The target is a protein-tyrosine-phosphatase from Microbacterium sp.: MTHRLLFVCAANVCRSPSMAFFFANALGEGRDDWSIESRGVRGTRPRRMCDSATAFIADRPAGVEFAHEHRAAPLTAEDVLAADLIIAASREERGGVARLAPDARDRTFTLREALALSEVGAVRGSSAPQATGEPSPTLADFARLLDARRGRLAEPATARRLRGPLRLADPQDFPDFHSESRRRHRAMLGELRAAVDELETRVVGFLGMTPALPSGRRGSAEA

The starting design is a 64-residue minibinder: SEEERERAALRRNKPMLQRLHRELRGPKAPKYKRLILKYIREIDEGTGSPVLVEAFIREVRRLM

Backbone model:
Amino acid sequence: MTHRLLFVCAANVCRSPSMAFFFANALGEGRDDWSIESRGVRGTRPRRMCDSATAFIADRPAGVEFAHEHRAAPLTAEDVLAADLIIAASREERGGVARLAPDARDRTFTLREALALSEVGAVRGSSAPQATGEPSPTLADFARLLDARRGRLAEPATARRLRGPLRLADPQDFPDFHSESRRRHRAMLGELRAAVDELETRVVGFLGMTPALPSGRRGSAEA
Amino acid sequence: SEEERERAALRRNKPMLQRLHRELRGPKAPKYKRLILKYIREIDEGTGSPVLVEAFIREVRRLM
């Protein structure tokens, strides 16, 4: 069984390739049963990652190679149909997925929405992922769990979990920062990484996987 | 200025990559030598990225 995770943003040069890199990096080596890809909802030429994202990931394992190989690619209906879970950087890109493939709404979320909905179970106890003799949960099961909780974003406790440290104007969005200062752009990439690391923790916990070694504090490699 | 730093990095990138290609040794050398030649080609073709090439050079130097 391959877990098929798709990250989307507008141009596929900054937010979505960074999200894909951060998730794969947090997941760790030896996870051949994952497909982690990224696409742009607006058609684009096959551009490289933007300079800010490149600089941000360059000091991480495999970061230079990832940035060198990445080419922006437009989202297709085939990509959407193949994905078990689709994570958009913002509501605008979530809308773009829905316009391309309306039936994918039940597995498409913004990053912050997915985080908030995944924590609802932690507050009141999550669905028990395994009883002896039941099939192992899948990434598609995680998407169905989030979808079943979607109406609960209006609840005060769930709404509070939408907020990030940067206090963005819309708590569901990681907006395109192309016109922001270099310092602001780096801060946004840092918050994006933290959010994706948290998503990986929630997904791995739901699937019953053994967590990879933490990557938060660097050991012998400095950036 | 930022543009001046980028131009300076480009002026130094190709000779530095050529030196690393000559000097790199070890079990990872074949892979990295292929990448060095690819980066040199991109610089020659005007499609190089100063940010990416500079980061790549730092990575190769850590292997040496």
């Amino acid at each position: 069984m391959t877990h098929r995770l798709l990250f989307v943003c507008a141009a596929n040069v900054c937010r979505s390739p960074s999200m894909a890199f951060f998730f794969a990096n947090a997941l760790g080596e030896g996870r051949d049963d994952w497909s982690i890809e990224s696409r742009g909802v607006r058609g684009t030429r096959p551009r490289r990652m933007c300079d800010s994202a490149t600089a941000f990931i360059a000091d991480r394992p495999a970061g230079v190679e990832f940035a060198h190989e990445h080419r922006a690619a437009p989202l297709t209906a085939e990509d959407v149909l193949a994905a078990d879970l689709i994570i958009a950087a913002s509501r605008e890109e979530r809308g773009g997925v829905a316009r391309l493939a309306p039936d994918a709404r039940d597995r498409t979320f913004t990053l912050r929405e997915a985080l908030a909905l995944s924590e609802v179970g932690a507050v009141r106890g999550s669905s028990a992922p395994q009883a002896t003799g039941e099939p192992s949960p899948t990434l598609a099961d995680f998407a169905r769990l989030l979808d079943a909780r979607r109406g609960r974003l209006a609840e005060p406790a769930t709404a509070r979990r939408l907020r990030g440290p940067l206090r963005l104007a819309d708590p569901q969005d990681f907006p395109d920062f192309h016109s922001e200062s270099r310092r602001r752009h780096r801060a946004m990439l840092g918050e994006l990484r933290a959010a994706v690391d948290e998503l990986e923790t929630r997904v791995v916990g739901f699937l019953g996987m053994t967590p990879a070694l933490p990557s938060g504090r660097r050991g012998s490699a400095e950036a | 200025s930022e543009e001046e730093r980028e131009r300076a990095a480009l002026r130094r990138n190709k000779p530095m990559l050529q030196r690393l290609h000559r000097e790199l040794r070890g079990p990872k050398a074949p892979k990295y030598k292929r990448l060095i030649l690819k980066y040199i080609r991109e610089i020659d073709e005007g499609t190089g990225s100063p940010v990416l090439v500079e980061a790549f050079i730092r990575e190769v130097r850590r292997l040496m």

The target's site comprises Asp51, Thr54, Ala55, Ala58, Val64, Glu65, Ala67 and His68 in helices, and Arg48, Asp59 and Arg71 in loops. All structures and outcomes here are computed predictions, not laboratory measurements. Each variant is built from and compared with the baseline, the best design so far. Below, residues are the binder's unless marked as the target's.

## Variant 1

Q: Loop residue Ser49 grazes target Arg48 and Asp51, while Leu52 in helix 3 rests against target Thr54, Ala67 and His68. What follows from Ser49 to Asp and Leu52 to Met?

A: The pair is expected to hurt. No reliable complex emerges, but aspartate may repel target Asp51, and methionine may fit less snugly.

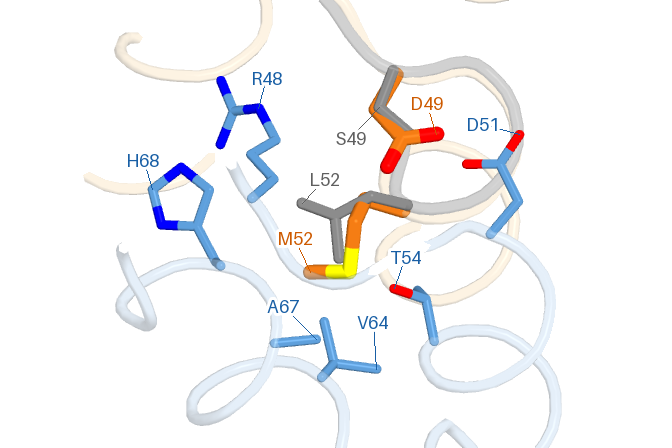
Ser49 to Asp and Leu52 to Met are overlaid on the baseline near target Asp51 and His68, with old side chains gray, new ones orange and target residues blue. Here and below, any dashes link polar atoms that lie close in one sampled model; only those that persist from model to model count as bonds in the text.

## Variant 2

Q: Tyr39 in helix 2, like Leu52, lies against target His68. How do Tyr39 to His and Leu52 to Thr fare?

A: They are expected to hurt greatly, leaving the binder's placement uncertain. These smaller side chains probably cover the site poorly.

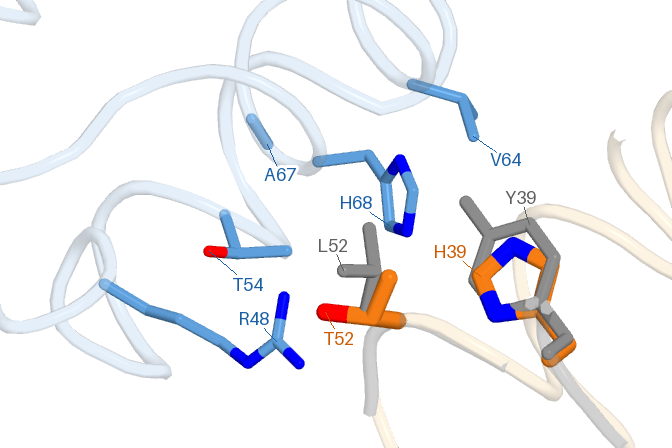
Tyr39 to His and Leu52 to Thr are overlaid near target Thr54 and His68.

## Variant 3

Q: Lys31 in helix 2 forms a salt bridge with target Glu65. What about Lys31 to Glu, with Tyr39 to Arg beside target His68?

A: This is expected to hurt badly, and the new contacts are unclear. Charge reversal and lost aromatic packing may both contribute.

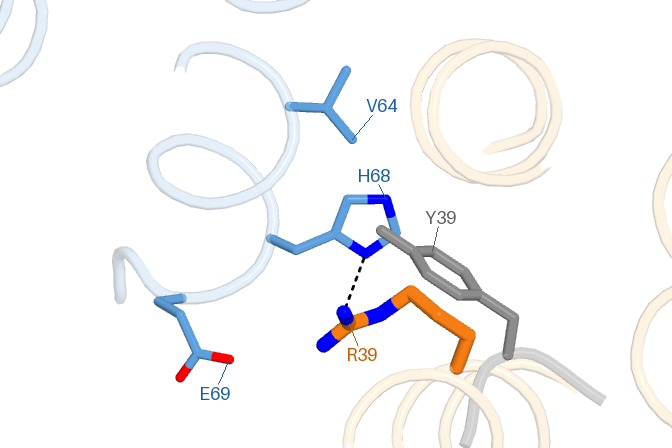
Tyr39 to Arg appears with target Val64, His68 and Glu69.

## Variant 4

Q: Loop residue Thr47 makes a backbone hydrogen bond to target Arg48, and Val51 in helix 3 nestles against target Asp51, Thr54 and Ala55. What do Thr47 to Glu and Val51 to Tyr do?

A: Together they are expected to hurt severely. No dependable arrangement is found; tyrosine may be too bulky for valine's place.

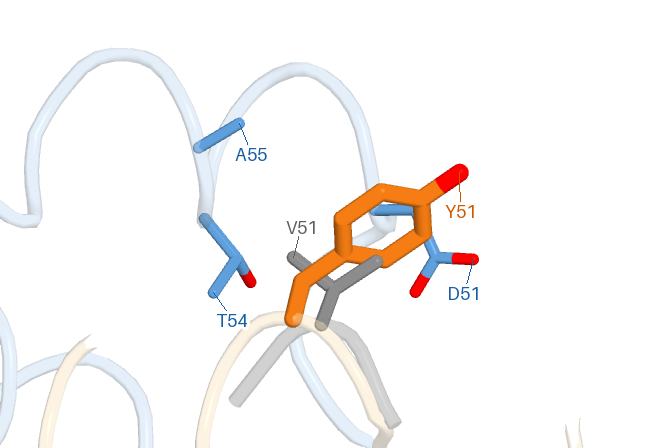
Val51 to Tyr is overlaid near target Asp51, Thr54 and Ala55.

## Variant 5

Q: What does Lys31 to Glu do alone, at the bridge to target Glu65?

A: It is expected to hurt. The geometry is uncertain, but repulsion plausibly replaces attraction. Variant 3 fares worse, suggesting that Arg39 adds its own cost.

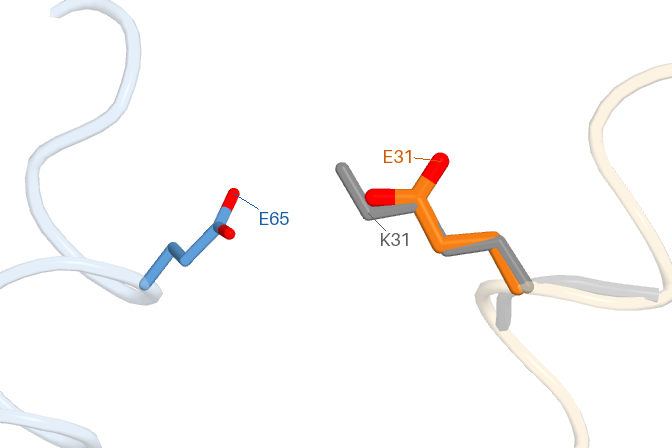
Lys31 to Glu is overlaid near target Glu65.

## Variant 6

Q: Glu6 in helix 1 has no steady partner, and Arg62 in helix 3 brushes target Ala58. Lys38 in helix 2 bridges to target Glu69 and, like Leu52, meets target His68. What about Glu6 to Tyr, Lys38 to Val, Leu52 to Ile and Arg62 to Met?

A: The set is expected to hurt. Without a trustworthy complex, no substitution can be singled out.

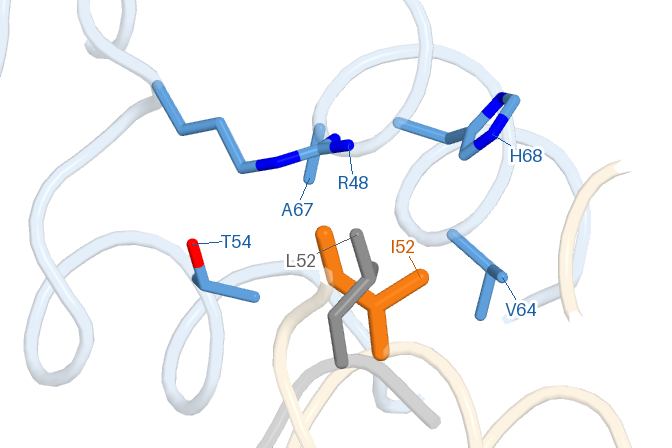
Leu52 to Ile appears with target Thr54, Ala67 and His68.

## Variant 7

Q: Glu6 lacks lasting contacts, while Val51 covers target Asp51, Thr54 and Ala55. How do Glu6 to Lys and Val51 to Tyr fare?

A: They are expected to hurt. Placement is unresolved, though crowding by tyrosine is again plausible.

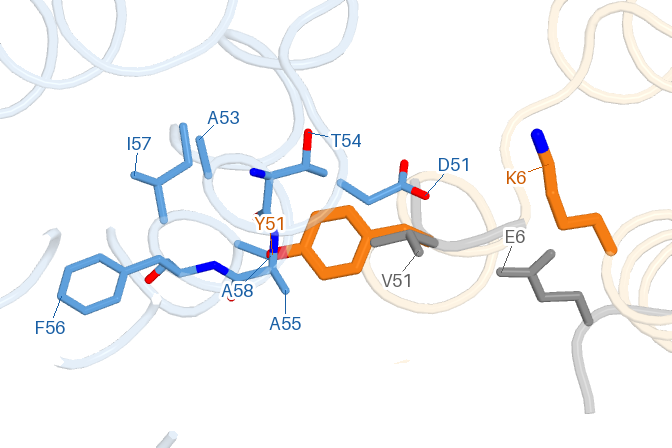
Glu6 to Lys and Val51 to Tyr are overlaid near target Asp51 and Ala55.

## Variant 8

Q: Glu42 in helix 2 bridges to target Arg48, and both touches and hydrogen-bonds to target His68. Glu59 in helix 3 leans on target Val64. What comes of Glu42 to Arg and Glu59 to Phe, with Glu6 to Leu and Leu52 to Met?

A: The combination is expected to hurt greatly, with no clear docking. Arginine facing target Arg48 is one likely cause.

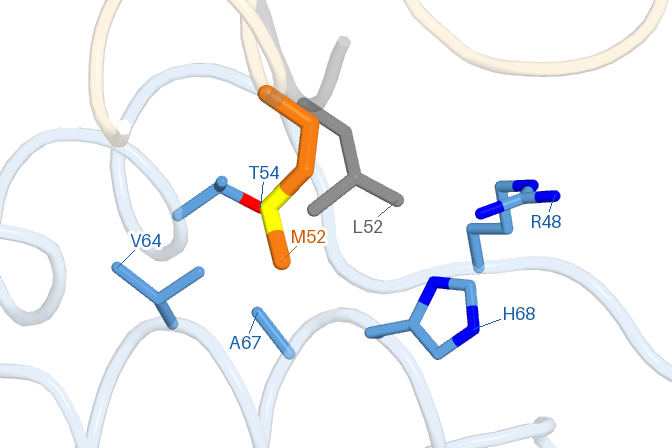
Leu52 to Met appears with target Thr54, Ala67 and His68.

## Variant 9

Q: Arg7 in helix 1 makes no sustained target contact. What does Arg7 to Lys do?

A: It is expected to help, and joins the baseline. Lys7 has no steady partner either, so contacts do not explain the gain.

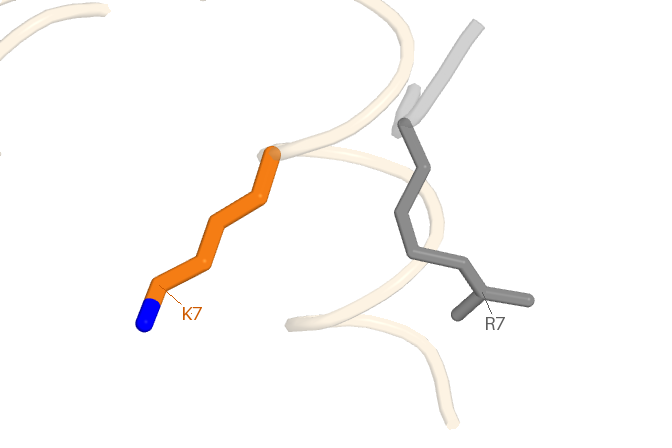
Arg7 to Lys is shown with the old binder overlaid on the new, and no target residue close enough to draw.

## Variant 10

Q: Lys31 pairs with target Glu65, and Leu52 sits against target Thr54, Ala67 and His68. What about Lys31 to Arg and Leu52 to His?

A: These are expected to hurt badly, and no convincing complex forms. Since arginine keeps the charge, polar histidine in a packing position seems the likelier cause.

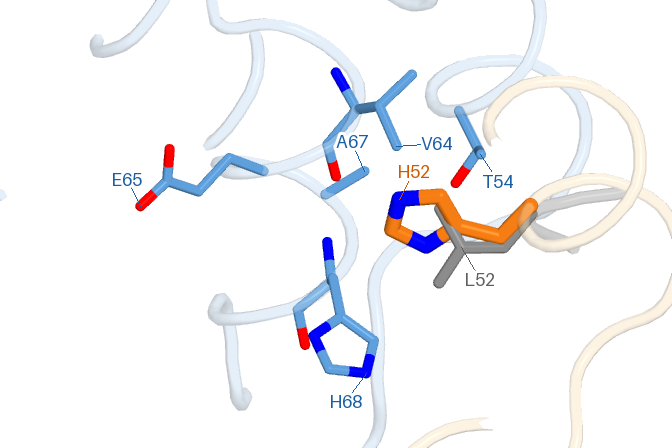
Leu52 to His is overlaid near target Thr54, Ala67 and His68.

## Variant 11

Q: Lys38 and Tyr39 both meet target His68, and Lys38 also pairs with target Glu69. How do Lys38 to Glu and Tyr39 to Arg fare?

A: They are expected to hurt severely. Contacts are uncertain, but Glu38 may repel target Glu69 while Arg39 gives up ring packing.

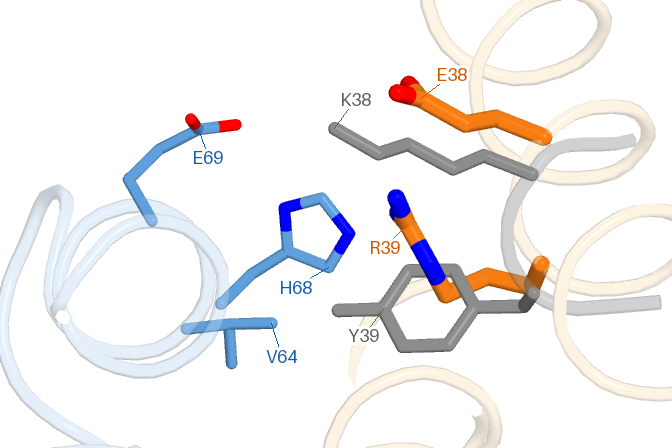
Lys38 to Glu and Tyr39 to Arg appear with target His68 and Glu69.

## Variant 12

Q: Leu35 in helix 2 has no regular target contact, whereas Lys38 engages target His68 and Glu69. What follows from Leu35 to Lys and Lys38 to Val?

A: This is expected to help greatly, and both enter the baseline. Lys35 forms a salt bridge with target Glu65, while Val38 loses the old bridge and only skims target His68. The new charge pair may be better placed, though neither substitution is tested alone.

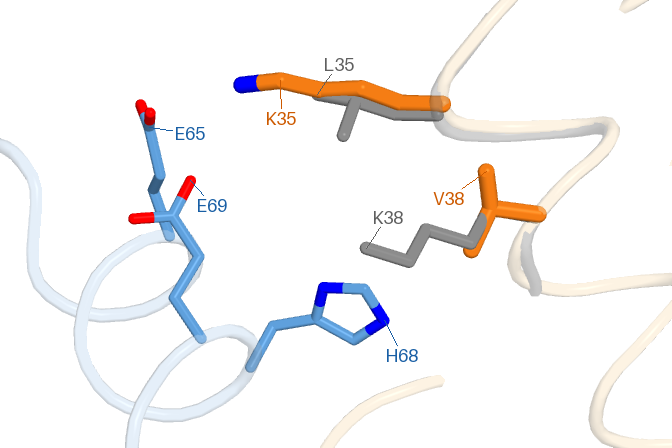
Leu35 to Lys and Lys38 to Val appear with target Glu65, His68 and Glu69.

## Variant 13

Q: Glu42 and Thr47 hold target Arg48, Leu52 meets target His68, and Phe56 in helix 3 covers target Val64. What about Glu42 to Trp, Thr47 to Glu, Leu52 to Glu and Phe56 to Leu?

A: The set is expected to hurt greatly, leaving no settled arrangement. Losing a salt bridge and burying a charge at position 52 could both contribute.

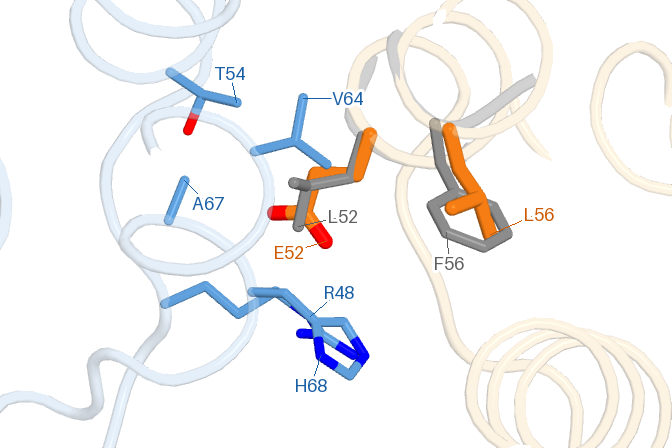
Leu52 to Glu and Phe56 to Leu are overlaid near target Val64 and His68.

## Variant 14

Q: Met16 and Gln18 in helix 1 and Pro50 in helix 3 lack steady target contacts, while Glu59 touches target Val64. What do Met16 to Glu, Gln18 to Glu, Pro50 to Val and Glu59 to Gln do?

A: They are expected to help, and all are carried forward. Only Gln59 engages the target, still touching its Val64 and now hydrogen-bonding to its Glu65. A neutral amide probably suits that acid better, although the other substitutions may contribute.

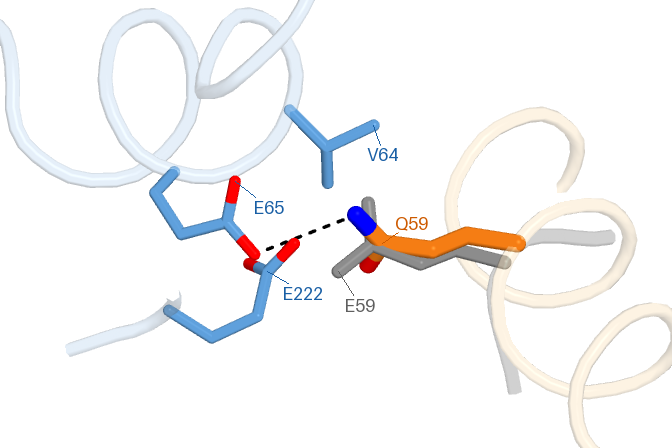
Glu59 to Gln appears with target Val64 and Glu65.

## Variant 15

Q: Tyr32 in helix 2 grazes target Glu65, the partner of Lys35. How do Tyr32 to Asn and Lys35 to Tyr fare?

A: The pair is expected to hurt badly. Placement is unclear, but tyrosine cannot supply lysine's salt bridge, which may explain the loss.

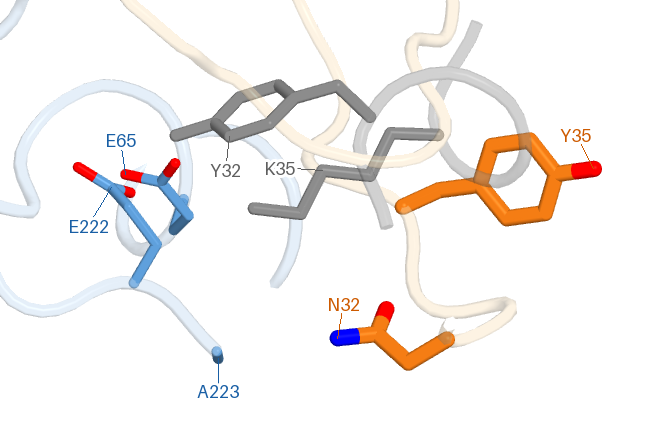
Tyr32 to Asn and Lys35 to Tyr are overlaid near target Glu65.

## Variant 16

Q: Pro15 in helix 1 has no consistent target contact, and Tyr39 rests on target His68. What about Pro15 to Ala and Tyr39 to Arg?

A: Like every variant carrying Arg39, this is expected to hurt greatly. No firm complex emerges, but the pattern implicates the missing ring.

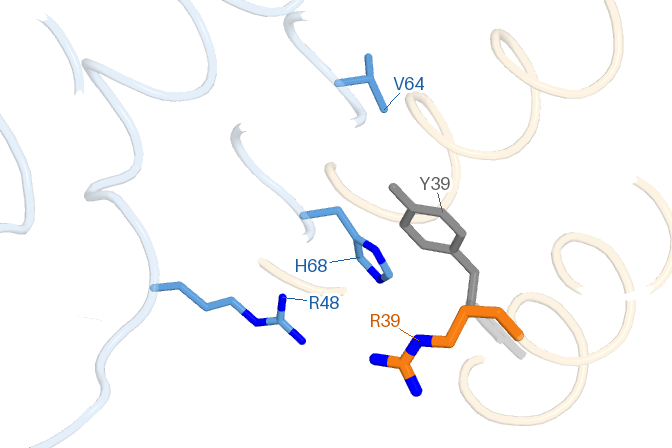
Tyr39 to Arg is overlaid near target Val64 and His68.

## Variant 17

Q: In the current baseline, Lys31 has no steady target contact. What does Lys31 to Leu do?

A: It is expected to make little difference, so the baseline stays. Leu31 finds no partner either. Lys35 has apparently taken over at target Glu65, which would explain why this position matters less than in variant 5.

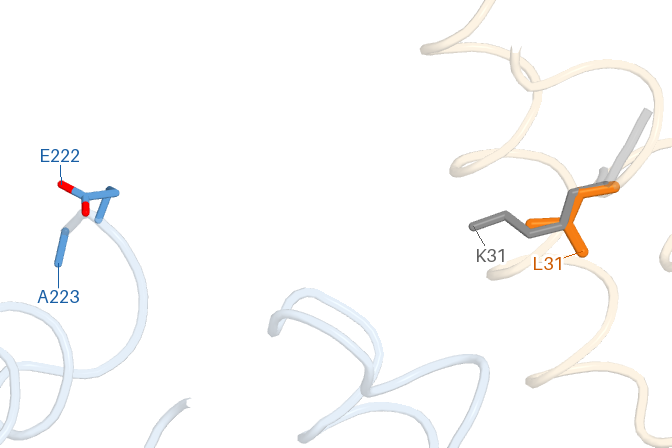
Lys31 to Leu appears with target Glu222 and Ala223.

## What the target wants

Variant 14 is the best design, predicted to be far better than the start: SEEEREKAALRRNKPELERLHRELRGPKAPKYKRKILVYIREIDEGTGSVVLVEAFIRQVRRLM

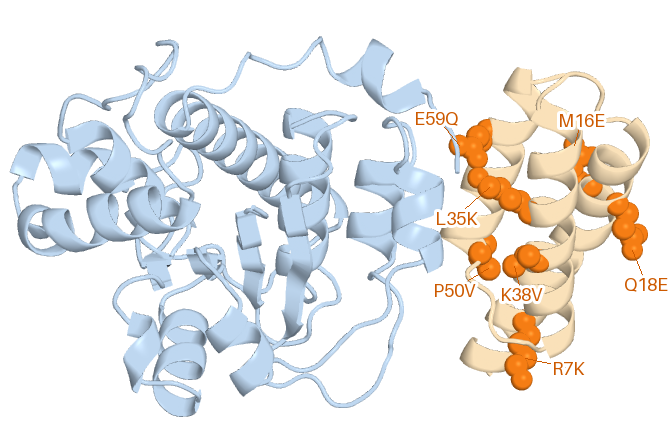
The final complex shows the target in pale blue and the binder in pale orange, with side chains that differ from the start as orange spheres.

The design carries Arg7 to Lys, Met16 to Glu, Gln18 to Glu, Leu35 to Lys, Lys38 to Val, Pro50 to Val and Glu59 to Gln.

The predictions favor a largely hydrophobic center: compact Val51 against target Asp51, Thr54 and Ala55, aliphatic Leu52 among target Thr54, Val64, Ala67 and His68, and aromatic Tyr39 and Phe56 on target His68 and Val64, respectively. Around it they favor complementary polar groups, with acidic Glu42 and a backbone hydrogen bond from Thr47 at target Arg48, and basic Lys35 and neutral Gln59 at target Glu65.

They disfavor an acid facing target Glu65, a base facing target Arg48, bulk at position 51, polar residues at 52 and replacement of Tyr39. Most of these preferences are inferred from combined substitutions, so each position's share remains uncertain.